A phenylalanine in a loop was the landmark of this site on a pentapeptide repeat-containing protein from Candidatus Saccharibacteria, its ring touched by two helices of a 76-residue minibinder. The structures and binding effects described here, however plausible, were computed and not measured.

Target sequence: MSASKSMDTSEMAVAIRNNDYAGYQRARYPAVTDGDEVVFHDEDFSDVDFAKFNMGFMVFINCNLDGAKHLSGQPITLEKCSAKGIDLRDTSTIINAKQSDLTGMLYDDQTVLANDTIGSTLTDCQLDEQATSFLRERGVTIDE

Starting binder: NDHEAFLKIQKKFNKVFAKAVKLLQNRKISKEKAEKMIKEAYEELKKEVNEEQLKEFKVEYEKSLKYVEKVYKGLQ

Folding the sequences together gives this model.
């Protein structure tokens, strides 16, 4: 028994991996009018090209986003994700991240990380030294 | 085609939304100014979408305003 309507995102995940916008939109439609967050659990999106998809207000929990590119939309939440080498360049995206591995992340001045209710803070995330310096210069607090 | 055109509109909106959030987060503009930037972008860009697309775009706009409020409250 569910106390709230929970969307099954597995069809959306399949559509994304297949680069299938029409399938994605059909699977997404039931949640659109409620404004609910779409939550992906335990999905493998490694090396996925998100160029056809607006991923704003979506949540990834325990997902693999290693090497993904063109992830666009805001905000996007990563919790307990692997996102090694994720390519966030040339996107207008805001990423809220917690307990996630962002080692090798590619970024530019359009990339915004950690903009949630605890302020601009990344919590328990893996970052290389260069990315850490870049984010701190821009006012991001990084809790290790 | 229609989905590519809509995605380009969404990306244009997202650039304005991200800029407004960044400026607000850095205390460069007020909440009201951020909301105005987002609203103006929405009102201009919605003219380029069809009725079905507008249903989704309106939800995105409404969520963006809620997110600005969340960011603002986090700064207090």
């Amino acid at each position: 028994m569910s106390a709230s309507k929970s969307m099954d995102t597995s069809e959306m995940a399949v559509a994304i991996r297949n680069n299938d916008y029409a399938g994605y939109q059909r699977a997404r439609y039931p949640a659109v009018t409620d404004g609910d967050e779409v939550v992906f659990h335990d999905e493998d999106f490694s090396d996925v090209d998100f160029a056809k998809f607006n991923m704003g207000f979506m949540v990834f929990i325990n997902c693999n986003l290693d090497g993904a590119k063109h992830l666009s939309g805001q905000p996007i939440t990563l919790e307990k994700c692997s996102a090694k080498g994720i390519d966030l360049r040339d996107t207008s995206t805001i990423i809220n991240a917690k307990q996630s591995d962002l080692t090798g992340m590619l970024y530019d001045d359009q990339t915004v990380l950690a903009n949630d209710t605890i302020g601009s803070t990344l919590t328990d995330c893996q970052l290389d030294e260069q990315a850490t310096s870049f984010l701190r210069e821009r006012g991001v607090t990084i809790d290790e | 085609n229609d989905h590519e055109a809509f995605l380009k509109i969404q990306k244009k909106f997202n650039k304005v939304f991200a800029k407004a959030v960044k400026l607000l987060q850095n205390r460069k503009i007020s909440k009201e100014k951020a909301e105005k930037m987002i609203k103006e972008a929405y009102e201009e860009l919605k003219k380029e979408v069809n009725e079905e697309q507008l249903k989704e775009f309106k939800v995105e706009y409404e969520k963006s305003l809620k997110y600005v409020e969340k960011v603002y409250k986090g700064l207090q």

That ring, target F57, met binder F17 from helix 1 and K63 from helix 3. Helix 1 ran from target Y21 past N54 and Q74 to I94 and N115. On helix 3, binder E56 formed a salt bridge with target R28, and binder Y67 lay against target P75 and I94.

V59E+E60K was expected to weaken the complex. Binder V59 had only grazed target V32, T33 and G35, while E60 hydrogen-bonded to target N54. The mutant could not be placed reliably. A lysine near target R28 may have been repelled, but neither mutation was tested alone.

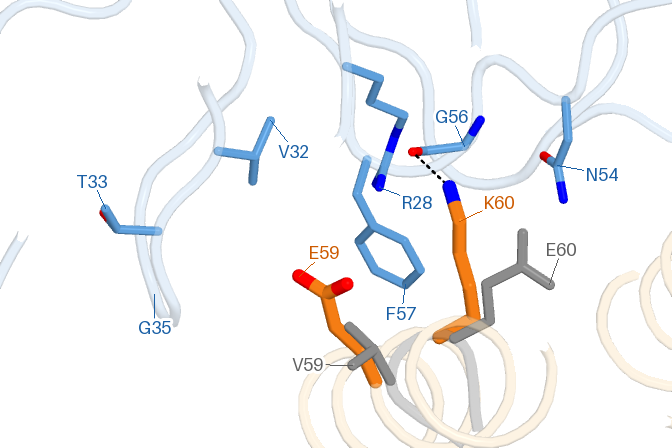
V59E+E60K, with old side chains in gray, new ones in orange, and target residues including R28, V32 and N54 in blue. Throughout, dashed lines are the polar contacts of just the one model drawn; the description keeps to bonds found in a majority of the models.

K11W+E56Q gave a far looser predicted binder than the running best, still the starting design. Binder K11 had brushed target A51 and S72, and E56 had bonded to target Q25 and R28. No trustworthy pose emerged. A neutral amide cannot keep a salt bridge, though the bulky tryptophan may also have hurt.

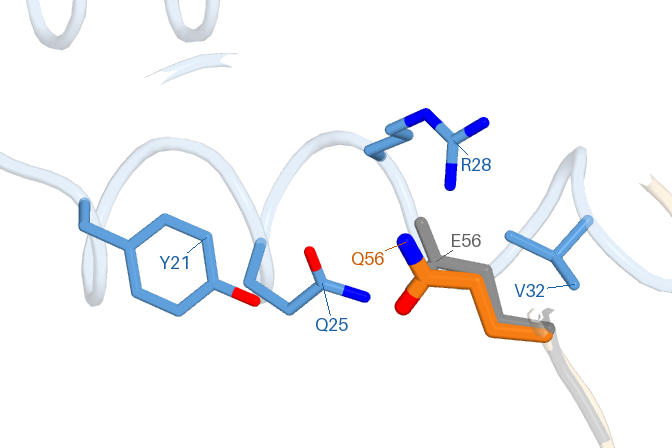
E56Q laid onto the earlier pose, beside target Q25 and R28.

With V59F+Y67L, modelled binding fell steeply, and the binder's position became uncertain. Leucine may have covered target P75 and I94 less well than the flat tyrosine ring, or phenylalanine may have crowded the surface around target V32.

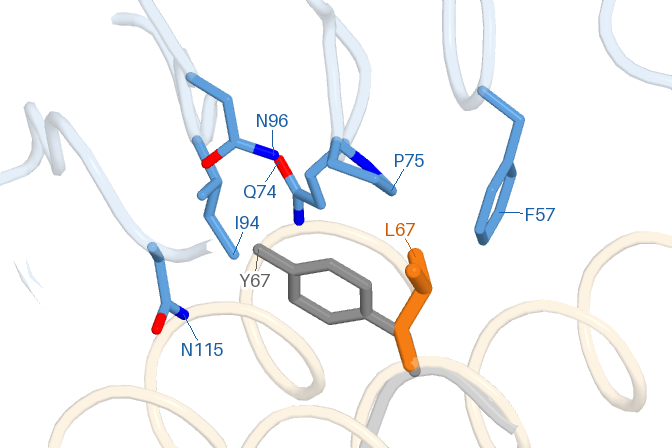
Y67L laid onto the earlier pose, near target P75, I94 and N96.

Following E4Q+N26Y, the target was predicted to be bound far better, and this mutant became the running best. Binder position 4 made no lasting contact before or after. Binder N26 had merely skimmed target R138, whereas Y26 rested on target Q130 and F134, a plausible setting for an aromatic ring. Helix 1 also engaged more fully: its A18 met target S92, its K22 met target V112, and its Q25 hydrogen-bonded to the backbone of target L113. The contacts pointed to the tyrosine, although this pair alone could not assign the credit.

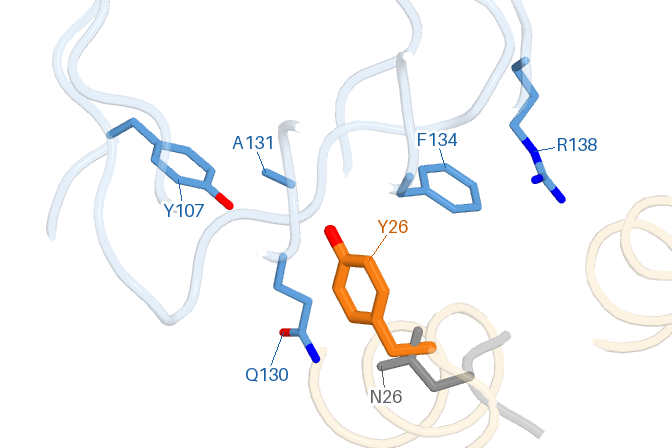
N26Y with target Q130, F134 and R138.

The H3M+K28P mutant performed worse than the running best in the prediction. Binder M3 kept the histidine's contact with target Y21, adding a backbone hydrogen bond there and a contact with target A22. In the binder's loop, P28 lost the lysine's faint touch on target Q130. Nearby, binder Y26 left Q130 too, and binder Q25 let go of target L113 and F134. Proline may have reshaped the loop, but its effect was not isolated.

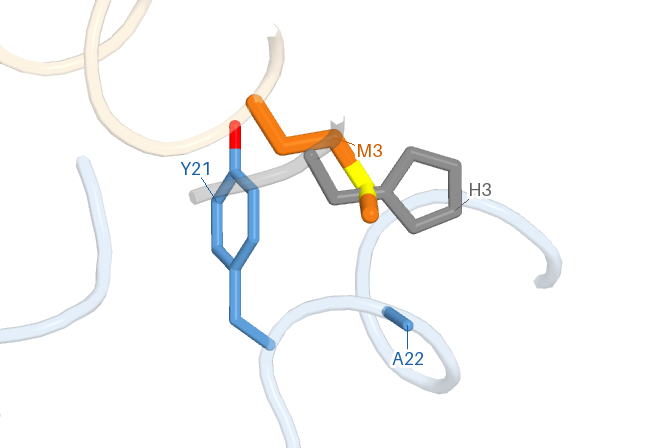
H3M with target Y21 and A22.

In mutant L7Q, computed binding was greatly diminished. Binder L7 had lain across target K52 and N54, while the glutamine held only K52, with a hydrogen bond to its backbone. Farther along, binder F17 came off target F57. The new polar bond was apparently a poor exchange for leucine's nonpolar packing.

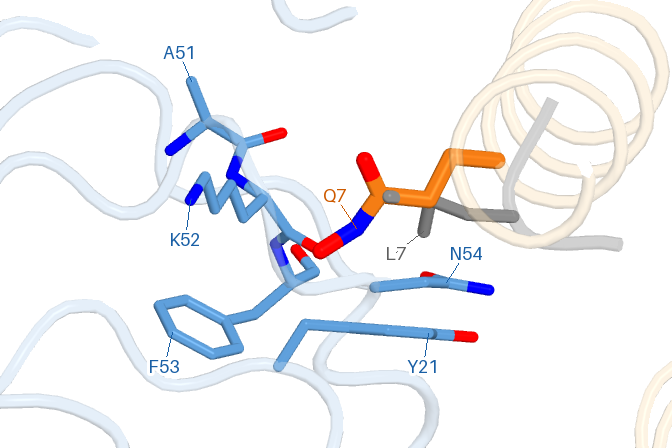
L7Q with target K52, F53 and N54.

K15S+K22R was expected to weaken the complex severely. Binder K15 had leaned on target S92, which serine scarcely reached. Binder K22 had lain along target V112 and hydrogen-bonded to the backbone of target D109, but arginine found no steady partner. Keeping the charge did not keep those contacts, though either mutation could have caused the drop.

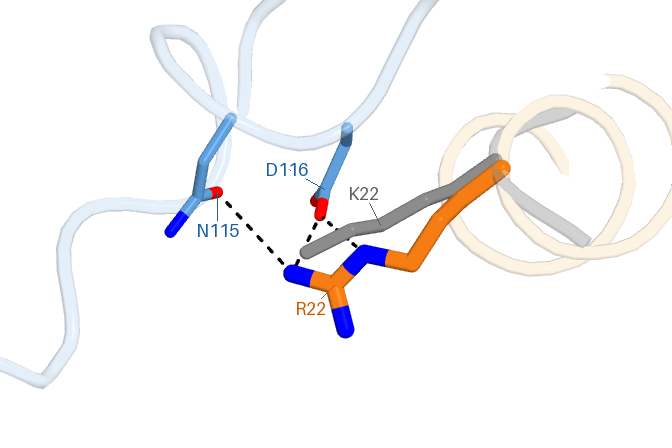
K22R, with the old binder laid onto the new pose, near target N115 and D116.

Q10A+Y67F gave a predicted binder about as tight as the running best, and was not carried forward. Binder A10 gave up most of the glutamine's contact with target N54, and binder E60 lost its hydrogen bond to the same residue. Binder F67 stayed on target P75 and I94 and added A114. Unless the two effects cancelled, the ring seemed to matter more than its hydroxyl.

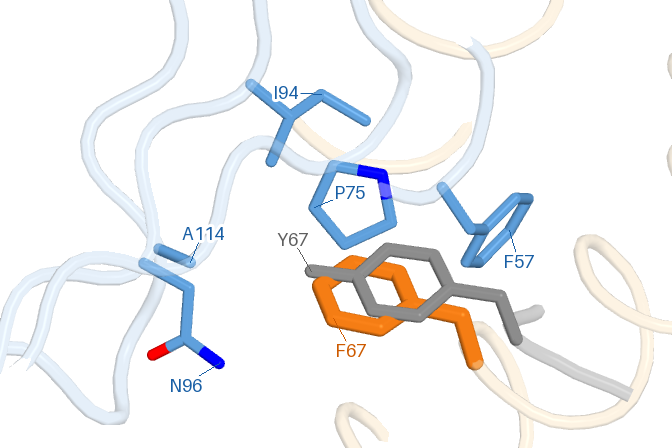
Y67F with target P75, I94, N96 and A114.

With F17W+E52Y, predicted binding went sharply downward. Binder F17 had sat against target F57 and Q74, and binder E52 against target Y29. The mutant had no dependable pose, so crowding by either larger side chain remained a guess.

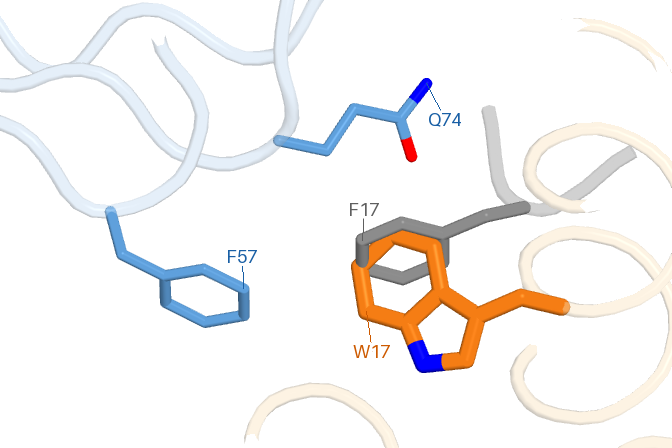
F17W with target F57 and Q74.

Following V21I+K22Y, the target was modelled as bound far worse. Binder I21 still touched target I94, and Y22 still touched target V112, but the lysine's hydrogen bond to target D109 was gone. Binder A18 also left target S92, and binder Q25 left target L113 and F134. Extra bulk may have unseated this stretch of helix, and a new salt bridge from binder K70 to target D116 did not compensate.

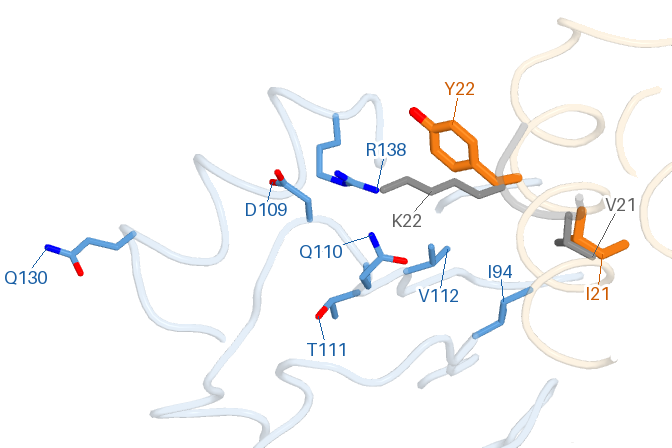
V21I+K22Y with target I94, D109 and V112.

The Y26H mutant was predicted to perform far worse than the running best. Histidine traded the tyrosine's packing on target Q130 and F134 for a hydrogen bond to the backbone of target R138, and binder Q25 lost target L113 and F134. The smaller, more polar ring seemed unable to stand in for tyrosine.

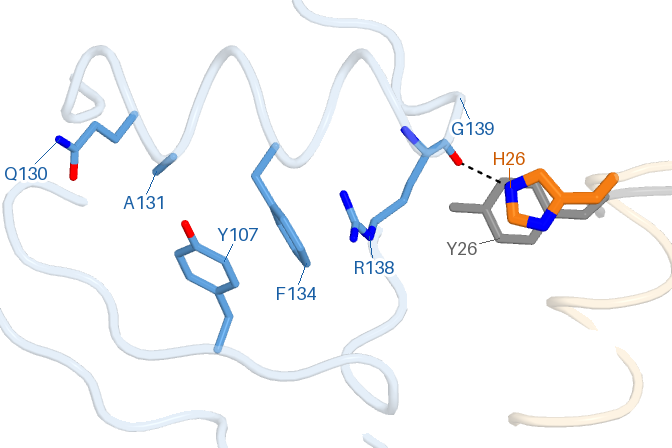
Y26H with target Q130, F134 and R138.

In mutant Q25M, computed binding was roughly preserved, and the running best stayed. Methionine only grazed target V112, giving up the glutamine's contacts with target L113 and F134. The bond from binder K22 to target D109 went too, as did the contact of binder Y26 with target Q130. The contacts did not explain this tolerance, which cautioned against blaming those same losses for other results.

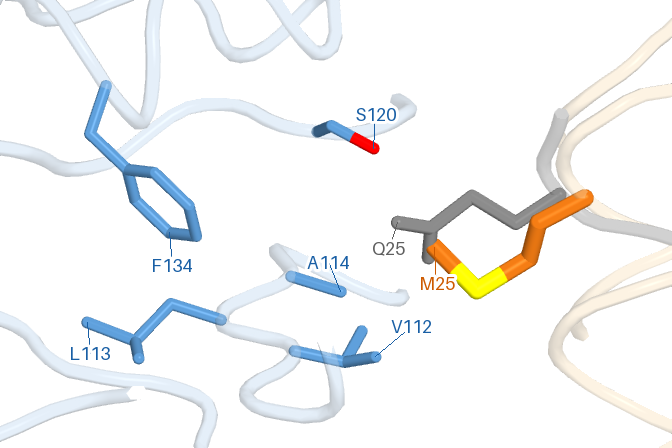
Q25M with target V112, L113 and F134.

K28S was expected to weaken the complex greatly. This binder loop lysine had hardly reached target Q130, and serine made no steady contact. However, binder Y26 moved from target Q130 and F134 to R138. The effect was probably indirect, perhaps through how the loop held the end of helix 1.

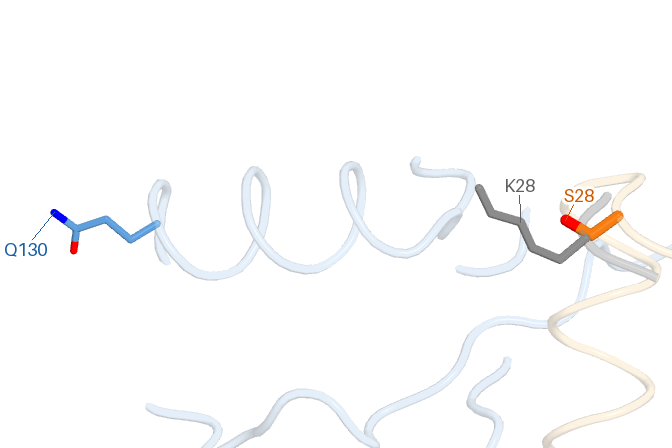
K28S with target Q130.

K15N gave a much looser binder in the model. Asparagine hydrogen-bonded to target S92, where the lysine had packed, while binder A18 lost target I94 and binder Y26 lost target Q130. As with the earlier serine, a short polar side chain may have lacked the reach and nonpolar stem of lysine.

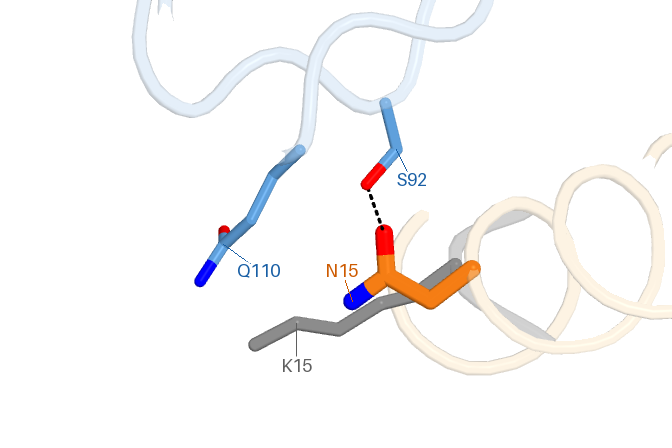
K15N with target S92 and Q110.

With Y26N, predicted binding dropped a long way. The asparagine only brushed target R138 and G139 instead of resting on Q130 and F134, and binder K22 and Q25 lost their holds on target V112 and L113, respectively. Because E4Q remained, this reversion tied the earlier gain to the tyrosine.

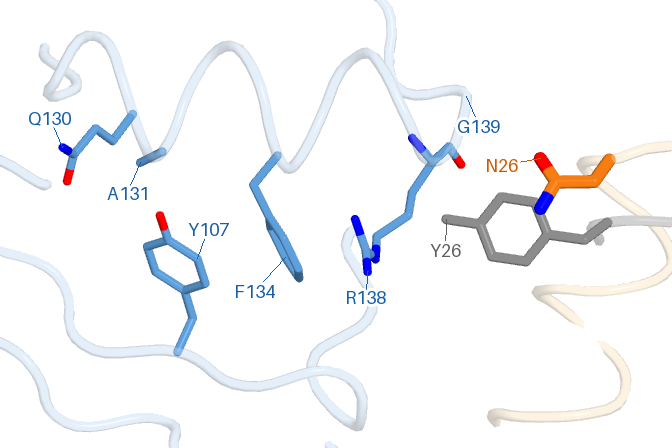
Y26N with target Q130, F134, R138 and G139.

Following A18E+Q25D, the target was predicted to be held far less well, with no credible pose. Binder A18 had fitted against target S92 and I94, probably leaving little room for a charged side chain. The short aspartate may also have missed target L113, so the blame could not be divided.

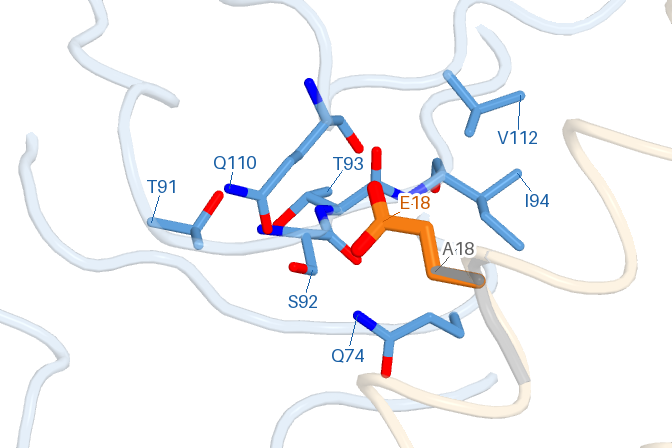
A18E laid onto the earlier pose, near target S92 and I94.

The V59A mutant performed better than the running best in the prediction, and replaced it. Binder V59 had rested on target T33, whereas alanine settled on V32. Binder E56 gained target Y29, and binder Q25 gained target N115. A smaller side chain may have let helix 3 seat more snugly, consistent with the poor showing of the pairs carrying glutamate or phenylalanine here. Yet binder Y26 came off target Q130 and F134, so that packing could not fully explain the tyrosine's value.

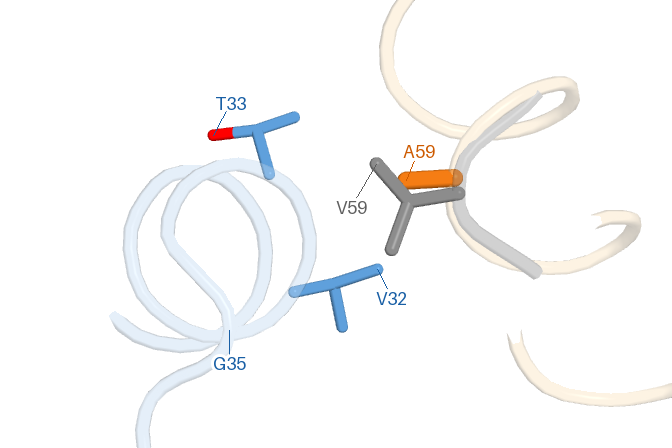
V59A with target V32, T33 and G35.

The best design overall was E4Q+N26Y+V59A, predicted to bind far better than the start, with a confidently modelled interface.

Final binder: NDHQAFLKIQKKFNKVFAKAVKLLQYRKISKEKAEKMIKEAYEELKKEVNEEQLKEFKAEYEKSLKYVEKVYKGLQ

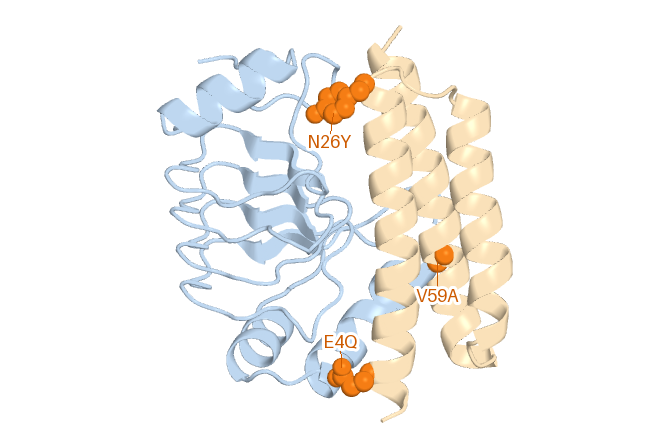
The final complex, with the target in pale blue, the binder in pale orange, and the side chains changed by E4Q+N26Y+V59A as orange spheres.

On binder helix 1, the predictions favored nonpolar L7 against target K52 and N54, a long lysine at 15, and tyrosine at 26, with lysine at 28 in the following loop. Paired mutations suggested, less firmly, keeping binder F17 on target F57 and Q74, small A18 on target S92 and I94, and K22 at target D109 and V112. On binder helix 3, they favored alanine at 59 against target V32 and, again from pairs, acids at 56 and 60 facing target R28 and an aromatic ring at 67 over target P75 and I94. Binder positions 10 and 25 looked more forgiving. The models argued against adding bulk at close contacts, removing the acids near target R28, and trading a packed side chain for a lone hydrogen bond.